The target was a putative endonuclease from Bacteroidota.

Target sequence: MNFVVYILFSASLGKYYVGQTQDLEVRLQQHNSGRGKFTSTGAPWAVVHQQTFATRAEAVRLETTIKKRGIRRYLEAI

Starting antibody Fv, numbered sequentially along each chain: VH: QVQLVQSGAEVKKPGSSVKVSCKASGYTFTDHYINWVRQAPGQGLEWMGRVFPGKGSTDYAEKFKKRVTITADKSTSTAYMELSSLRSEDTAVYYCARLSGRPGGKLYWGQGTLVTVSS VL: EIVLTQSPDFQSVTPKEKVTITCSANSAIYNIYWYQQKPDQSPKLWVHGTFLLASGVPSRFSGSGSGTDFTLTINSLEAEDAATYYCHHRSNDSSTFGGGTKVEIK

Folding the sequences together gives this model.
Amino acid sequence: MNFVVYILFSASLGKYYVGQTQDLEVRLQQHNSGRGKFTSTGAPWAVVHQQTFATRAEAVRLETTIKKRGIRRYLEAI
Amino acid sequence: QVQLVQSGAEVKKPGSSVKVSCKASGYTFTDHYINWVRQAPGQGLEWMGRVFPGKGSTDYAEKFKKRVTITADKSTSTAYMELSSLRSEDTAVYYCARLSGRPGGKLYWGQGTLVTVSS
Amino acid sequence: EIVLTQSPDFQSVTPKEKVTITCSANSAIYNIYWYQQKPDQSPKLWVHGTFLLASGVPSRFSGSGSGTDFTLTINSLEAEDAATYYCHHRSNDSSTFGGGTKVEIK
Repeated sequence: MNFVVYILFSASLGKYYVGQTQDLEVRLQQHNSGRGKFTSTGAPWAVVHQQTFATRAEAVRLETTIKKRGIRRYLEAI
Repeated sequence: QVQLVQSGAEVKKPGSSVKVSCKASGYTFTDHYINWVRQAPGQGLEWMGRVFPGKGSTDYAEKFKKRVTITADKSTSTAYMELSSLRSEDTAVYYCARLSGRPGGKLYWGQGTLVTVSS
Repeated sequence: EIVLTQSPDFQSVTPKEKVTITCSANSAIYNIYWYQQKPDQSPKLWVHGTFLLASGVPSRFSGSGSGTDFTLTINSLEAEDAATYYCHHRSNDSSTFGGGTKVEIK
């Protein structure tokens, strides 16, 4: 029912990550516990943006928009 | 150099309206939200709302949404906040601001506009 | 709508001692900002992403917390740290500040 688009930032890597999930708490624990291969070296990851939608289609549309603009540029605007 | 320059202080009577301007320079005005935040004397910060000048879309805090109108004029790169039905508790310094969501992003605040509501 | 409650409203603290400021949300959130404001100045971003110190913020500051409970800590208070601190939450279409915590040097 809840589709969350989220943006993370790693200060150690200087990198952003955008994703979506139906449970941000679980997903954040996974990123910070080192279970994700591309996120394992950048912990701790900070949540710097999130947005919740009733449908997956809405979430995919925002995630696509963020990826097309570039995460940094998107965050600068909001 | 990003700047937000606000209109001058105002003294208003209860029941009237005030319109504060915020002239932006040093960046692409249509690409960034302008937020409005106020602070009553000796009190905390209150977010009132924001506008995205590129589309004119707005978001308002529930407390203010019946009395506040936030607009942007792209031709002059100026945002406006109008607060109607003024009361004495609306006495505050009103700020416009860019509140970047990016880690390491800079905040840009206008100099503030004191609005005093007294009978 | 998210409501942030800061505690305490005011602290007077001896130099070099630890300061703890709390911010409680009425429902779970994943990101909080902290701002420092000195008299007659606009607020400065102090912490973002719950624990990421803004540029120029001394390492004696730290942010932590999750769910509904968040903390800003100054592990050894310096004179220049006397200020009012606000927590702040931003969502996709709204924003809210805590009521502020004024920190003074005893």

All structures and outcomes below were computed, and none has been tested experimentally.

## Round 1: VH L99S

VH L99S, in CDR-H3, gave a much lower predicted affinity. The leucine had only grazed target I78, and the mutant could not be placed reliably on the target. So marginal a contact does not explain the loss, although a bulky hydrophobic residue may be needed to support the loop.

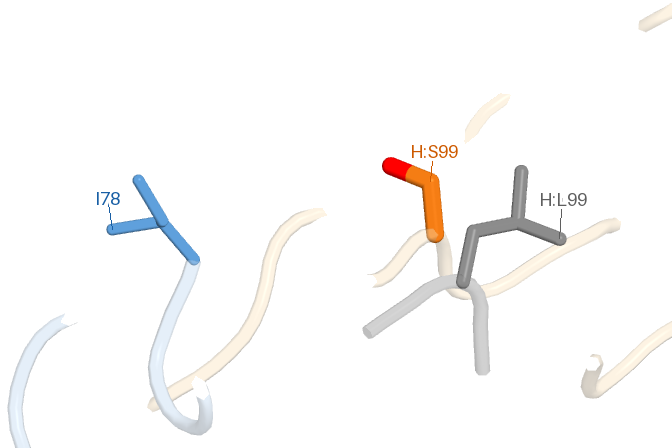
VH L99S near target I78, with the old side chain in gray, the new one in orange and target residues in blue. Each close-up shows one of several predicted models, with close polar atoms joined by dashes; the discussion ignores those that don't recur across predictions.

## Round 2: VL Y30M

VL Y30M, in CDR-L1, left predicted affinity about the same. Methionine kept the tyrosine's packing against target L24, E25, V47 and Q50 and also reached L28. This patch apparently accepted a flexible hydrophobic chain as readily as a ring. Tyrosine was retained.

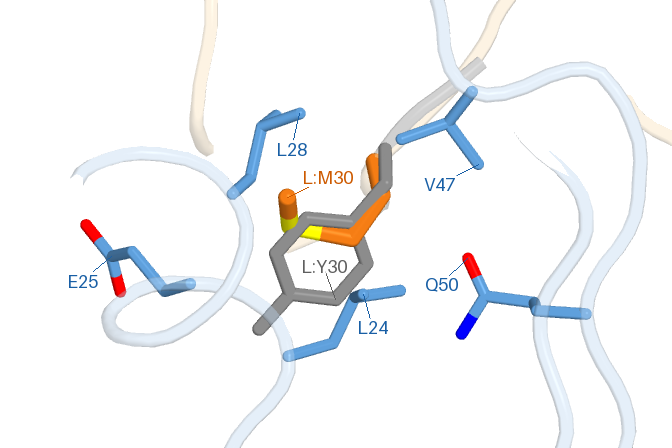
VL Y30M with target L24, E25, L28, V47 and Q50.

## Round 3: VH G101A

VH G101A, in CDR-H3, came out ahead in the prediction and became the baseline. Alanine preserved the glycine's main-chain hydrogen bond to the backbone of target L75 and added packing against L75 and I78. Its methyl group probably filled a small hydrophobic space without displacing the loop.

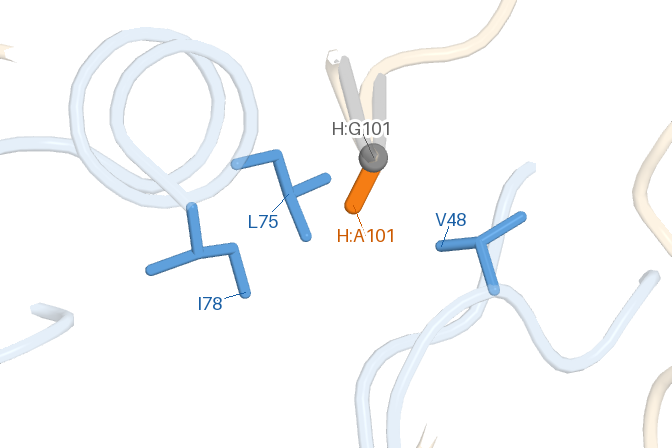
VH G101A with target V48, L75 and I78.

## Round 4: VH A101H

VH A101H was expected to reduce affinity and was dropped. Histidine still touched target I78 but lost both the packing and the backbone hydrogen bond with L75. The larger, more polar ring probably kept the loop from sitting close to the target helix.

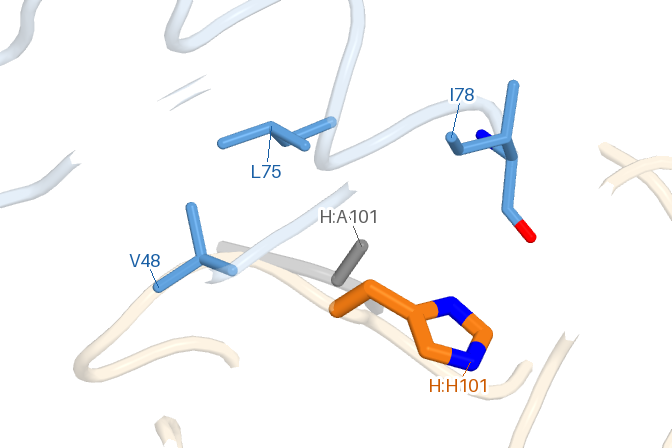
VH A101H with target V48, L75 and I78.

## Round 5: VL F51V

With VL F51V, in CDR-L2, predicted affinity was lower. Phenylalanine had rested on target P44 and A46, whereas valine made no lasting contact, presumably being too short. VL Y30 also lost its packing on target E25, as did VL N31 on V47. Phenylalanine stayed.

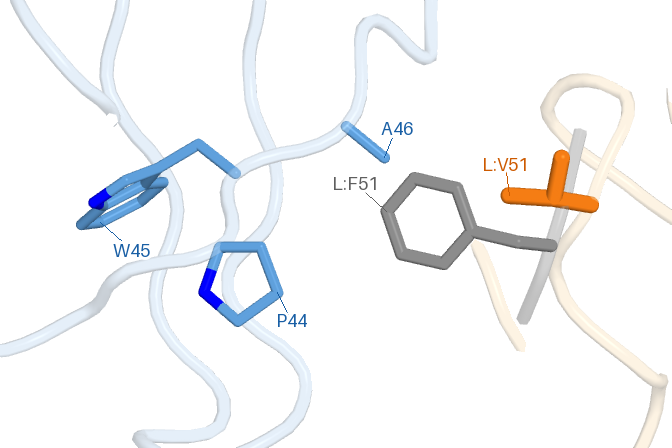
VL F51V with target P44, W45 and A46.

## Round 6: VH Y33F, VH R50N and VL Y30F

Combining VH Y33F (CDR-H1), VH R50N (CDR-H2) and VL Y30F made little difference to predicted affinity, and the baseline stood. VH F33 kept the backbone hydrogen bond to target A77 and the packing on I78, while VL F30 covered the same patch as tyrosine. VH N50 gave up only a faint contact with I78. Neither tyrosine hydroxyl appeared essential, though offsetting effects could not be excluded.

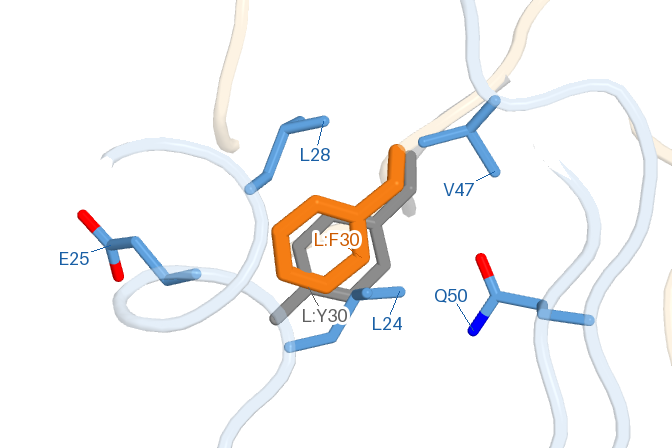
VL Y30F with target L24, E25, L28, V47 and Q50.

## Round 7: VL F51Y

VL F51Y fell behind the baseline in the prediction. Tyrosine kept the packing on target A46 and formed a hydrogen bond to its backbone, while VL N31 gained contact with V48. Packing on P44 was lost, however, suggesting that the new polar bond did not repay the loss of ring contact with proline.

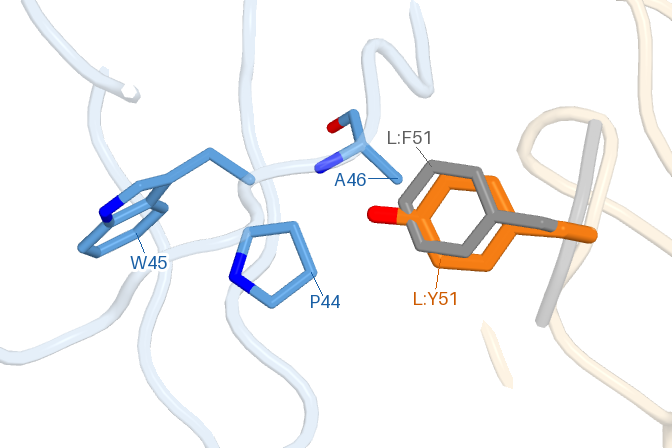
VL F51Y with target P44, W45 and A46.

## Round 8: VL F51P

Predicted affinity dropped with VL F51P, which was discarded. Proline held neither target P44 nor A46, and packing was also lost between VL N31 and target V47 and between VL L52 and target A46. It lacks phenylalanine's reach and may also have distorted CDR-L2.

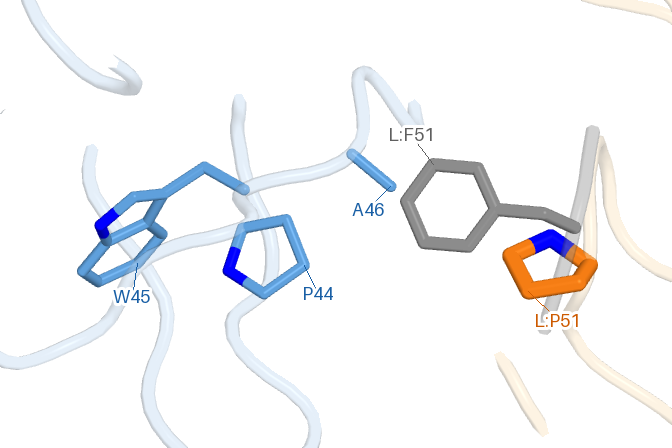
VL F51P with target P44, W45 and A46.

## Round 9: VH S100I, VH A101E and VL F51L

The combination of VH S100I and VH A101E, both in CDR-H3, with VL F51L came out far behind in the prediction. No dependable binding geometry emerged. Isoleucine could not supply the serine's hydrogen bond to target E76, glutamate brought charge where alanine had met L75 and I78, and leucine removed the ring over P44. Any of these could have contributed.

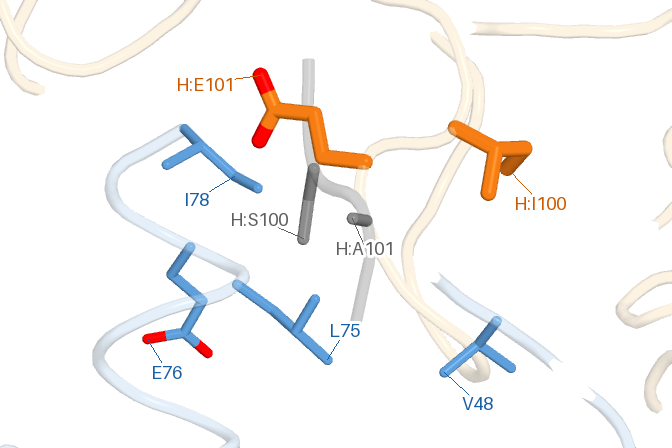
VH S100I and A101E with target V48, L75, E76 and I78.

## Round 10: VH R102Y, VL F51N and VL N92D

Together, VH R102Y (CDR-H3), VL F51N and VL N92D (CDR-L3) were expected to reduce affinity sharply, and the mutant's position on the target was uncertain. In the baseline, VH R102 formed a salt bridge with target E76, VL F51 covered P44 and A46, and VL N92 hydrogen-bonded to Q51. Losing the phenylalanine fitted earlier results, but the individual effects could not be separated.

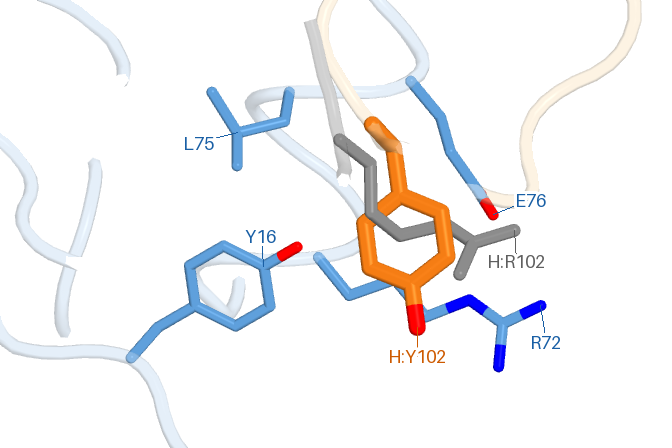
VH R102Y with target Y16, R72, L75 and E76.

## Round 11: VL L52Y

VL L52Y, in CDR-L2, lowered predicted affinity and was not kept. Leucine had packed on target A46, whereas tyrosine lay against A11. VL Y30, N31 and F51 also lost their contacts with target E25, V47 and P44, respectively, so the larger ring may have shifted VL on the surface.

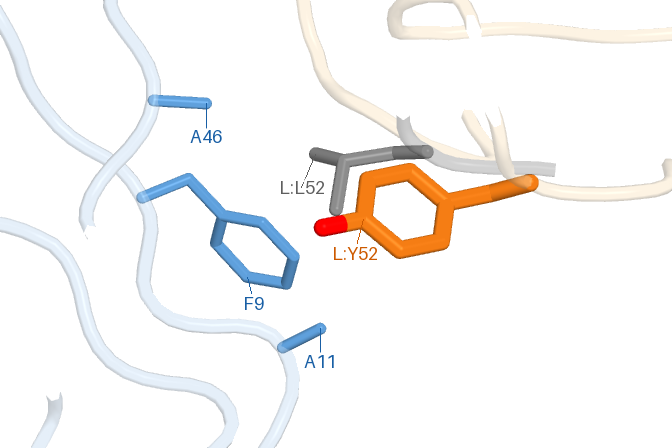
VL L52Y with target F9, A11 and A46.

## Round 12: VH L99W

Predicted affinity was higher with VH L99W, which joined the baseline. Like leucine, tryptophan only brushed target E76 and I78, so direct contacts did not explain the gain. Given the result with serine, hydrophobic bulk here may help shape CDR-H3.

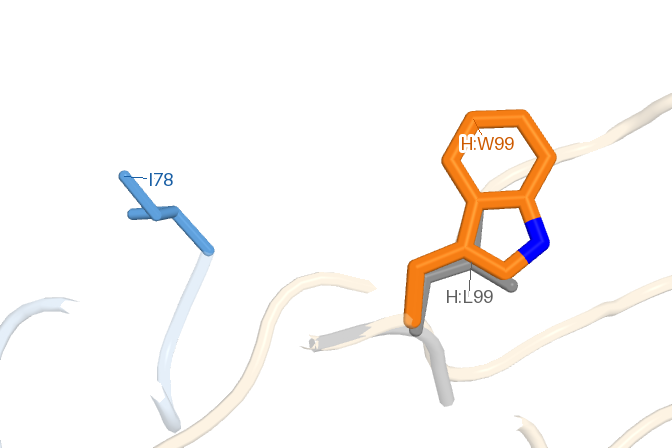
VH L99W near target I78.

## Round 13: VH R102W, VH P103V and VL S91G

VH R102W and VH P103V in CDR-H3, with VL S91G in CDR-L3, were expected to enhance affinity, and all were carried forward. Tryptophan kept the arginine's packing on target R72, L75 and E76, extended it to Y16 and I71, and removed a positive charge from beside R72. Salt bridges to E76 from VH R102 and R98 were lost.

VH V103 retained the proline's packing on target F9 and Y16 and lost V48. Its backbone, which unlike proline's has an NH group, now hydrogen-bonded to Y16. VL residue 91 had no persistent target contact before or after. Broader packing, less repulsion and the new bond plausibly outweighed the losses, but no mutation could be credited alone.

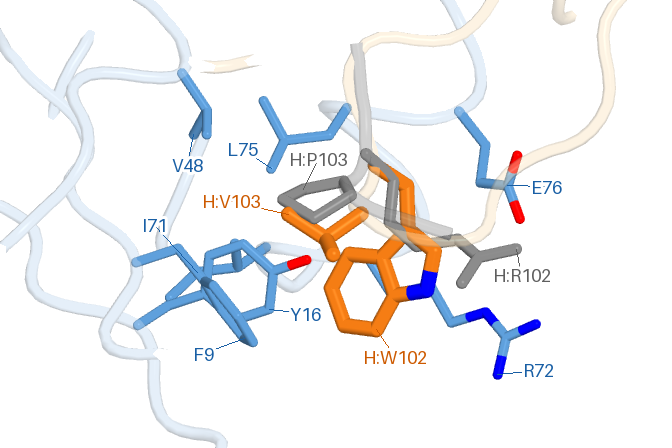
VH R102W and P103V with target F9, Y16, V48, I71, R72, L75 and E76.

## Round 14: VH G105P

VH G105P, in CDR-H3, ended far behind in the prediction. The glycine's marginal contact with target E76 disappeared, along with the hydrogen bond from VH S100 to E76, although VL Y30 gained packing on Q50. Proline may have blocked a loop conformation that flexible glycine allowed. Glycine was retained.

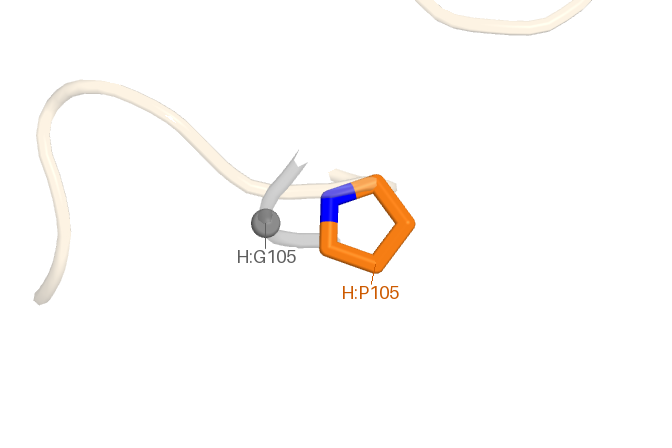
VH G105P, with the old binder overlaid on the new pose and no target residue near enough to draw.

## Round 15: VH V103E

With VH V103E, predicted affinity fell, so valine stayed. Glutamate kept the packing and backbone hydrogen bond with target Y16 but lost F9, and VH S100 no longer bonded to target E76. A carboxylate probably suited this aromatic patch less well than a compact hydrophobic group.

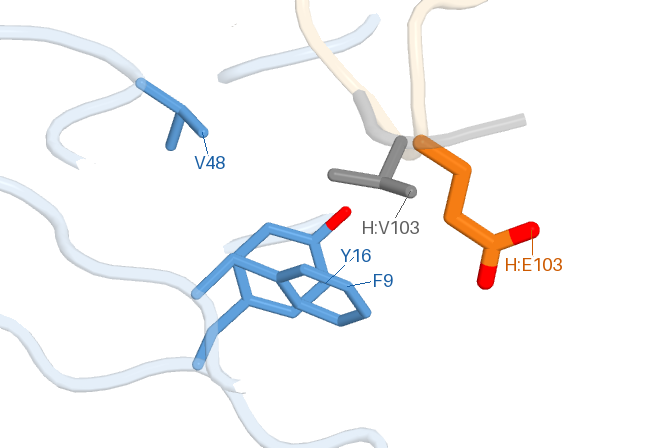
VH V103E with target F9, Y16 and V48.

## Round 16: VL N31L

VL N31L, in CDR-L1, came out roughly level in the prediction and was not adopted. Leucine kept the packing on target V47 and traded the asparagine's hydrogen bond to the V47 backbone for contact with V48. VL Y30 gained Q50 but lost E25 and V47. These exchanges appeared to cancel.

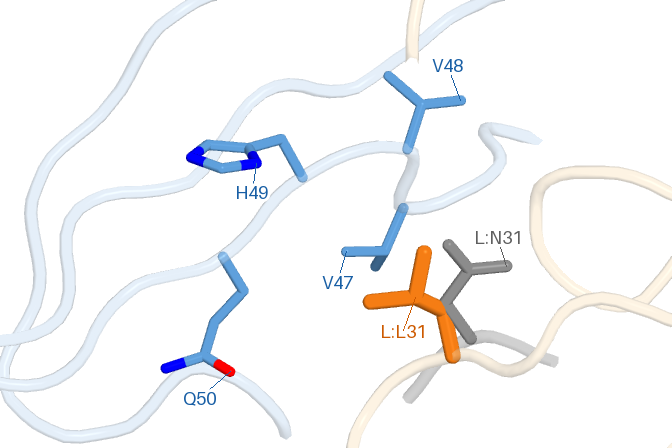
VL N31L with target V47, V48, H49 and Q50.

## Round 17: VH S100Y

Predicted affinity was far lower with VH S100Y, which was discarded. Tyrosine packed on target E76 instead of hydrogen-bonding to it. The backbone bonds from VH Y33 to target A77 and from VH A101 to L75 were lost, as was VH W102 packing on I71. The ring probably pushed VH away from the helix.

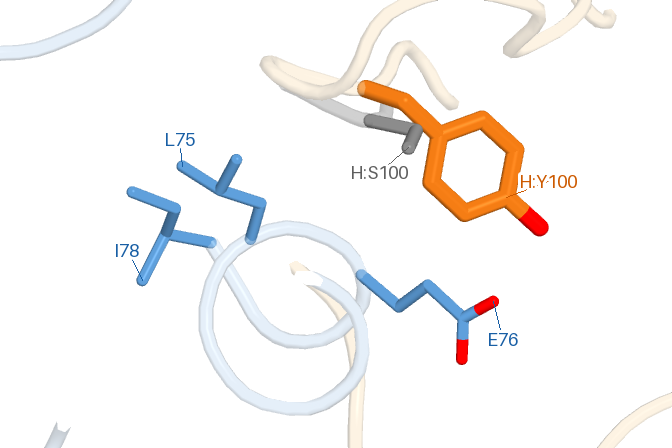
VH S100Y with target L75, E76 and I78.

## Final design and target preferences

The best design, from round 13, carried VH L99W, G101A, R102W and P103V and VL S91G. Its interface was confidently modelled, and it came out far ahead of the starting design in the prediction.

Final sequence: VH: QVQLVQSGAEVKKPGSSVKVSCKASGYTFTDHYINWVRQAPGQGLEWMGRVFPGKGSTDYAEKFKKRVTITADKSTSTAYMELSSLRSEDTAVYYCARWSAWVGGKLYWGQGTLVTVSS VL: EIVLTQSPDFQSVTPKEKVTITCSANSAIYNIYWYQQKPDQSPKLWVHGTFLLASGVPSRFSGSGSGTDFTLTINSLEAEDAATYYCHHRGNDSSTFGGGTKVEIK

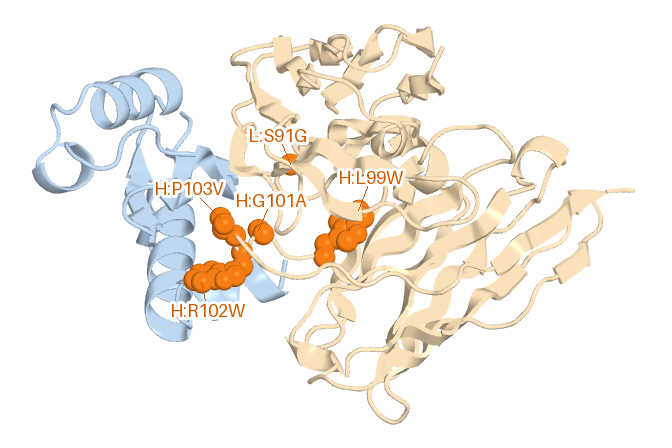
The final complex, with the target in pale blue, the binder in pale orange and side chains that differ from the start as orange spheres.

The predictions favored a close fit of VH to the end of the target's last helix. VH H32, Y33 and A101 hydrogen-bonded to the backbone of target E76, A77 and L75, respectively, and VL R90 to that of neighboring I78. In CDR-H3, the preferred residues were a bulky hydrophobe at 99, a small hydrogen-bonding serine at 100, alanine at 101 and glycine at 105. The best combination also placed a large aromatic at 102, against target Y16 and the helix, and a compact hydrophobe at 103, against F9 and Y16.

In VL, the predictions favored phenylalanine at 51, over target P44, W45 and A46, and leucine at 52. Position 30 tolerated aromatic or flexible hydrophobic side chains, and 31 took asparagine or leucine. They disfavored serine at VH 99, bulk at VH 100 or 101, negative charge at VH 103, proline at VH 105, every tested replacement of VL F51, and tyrosine at VL 52.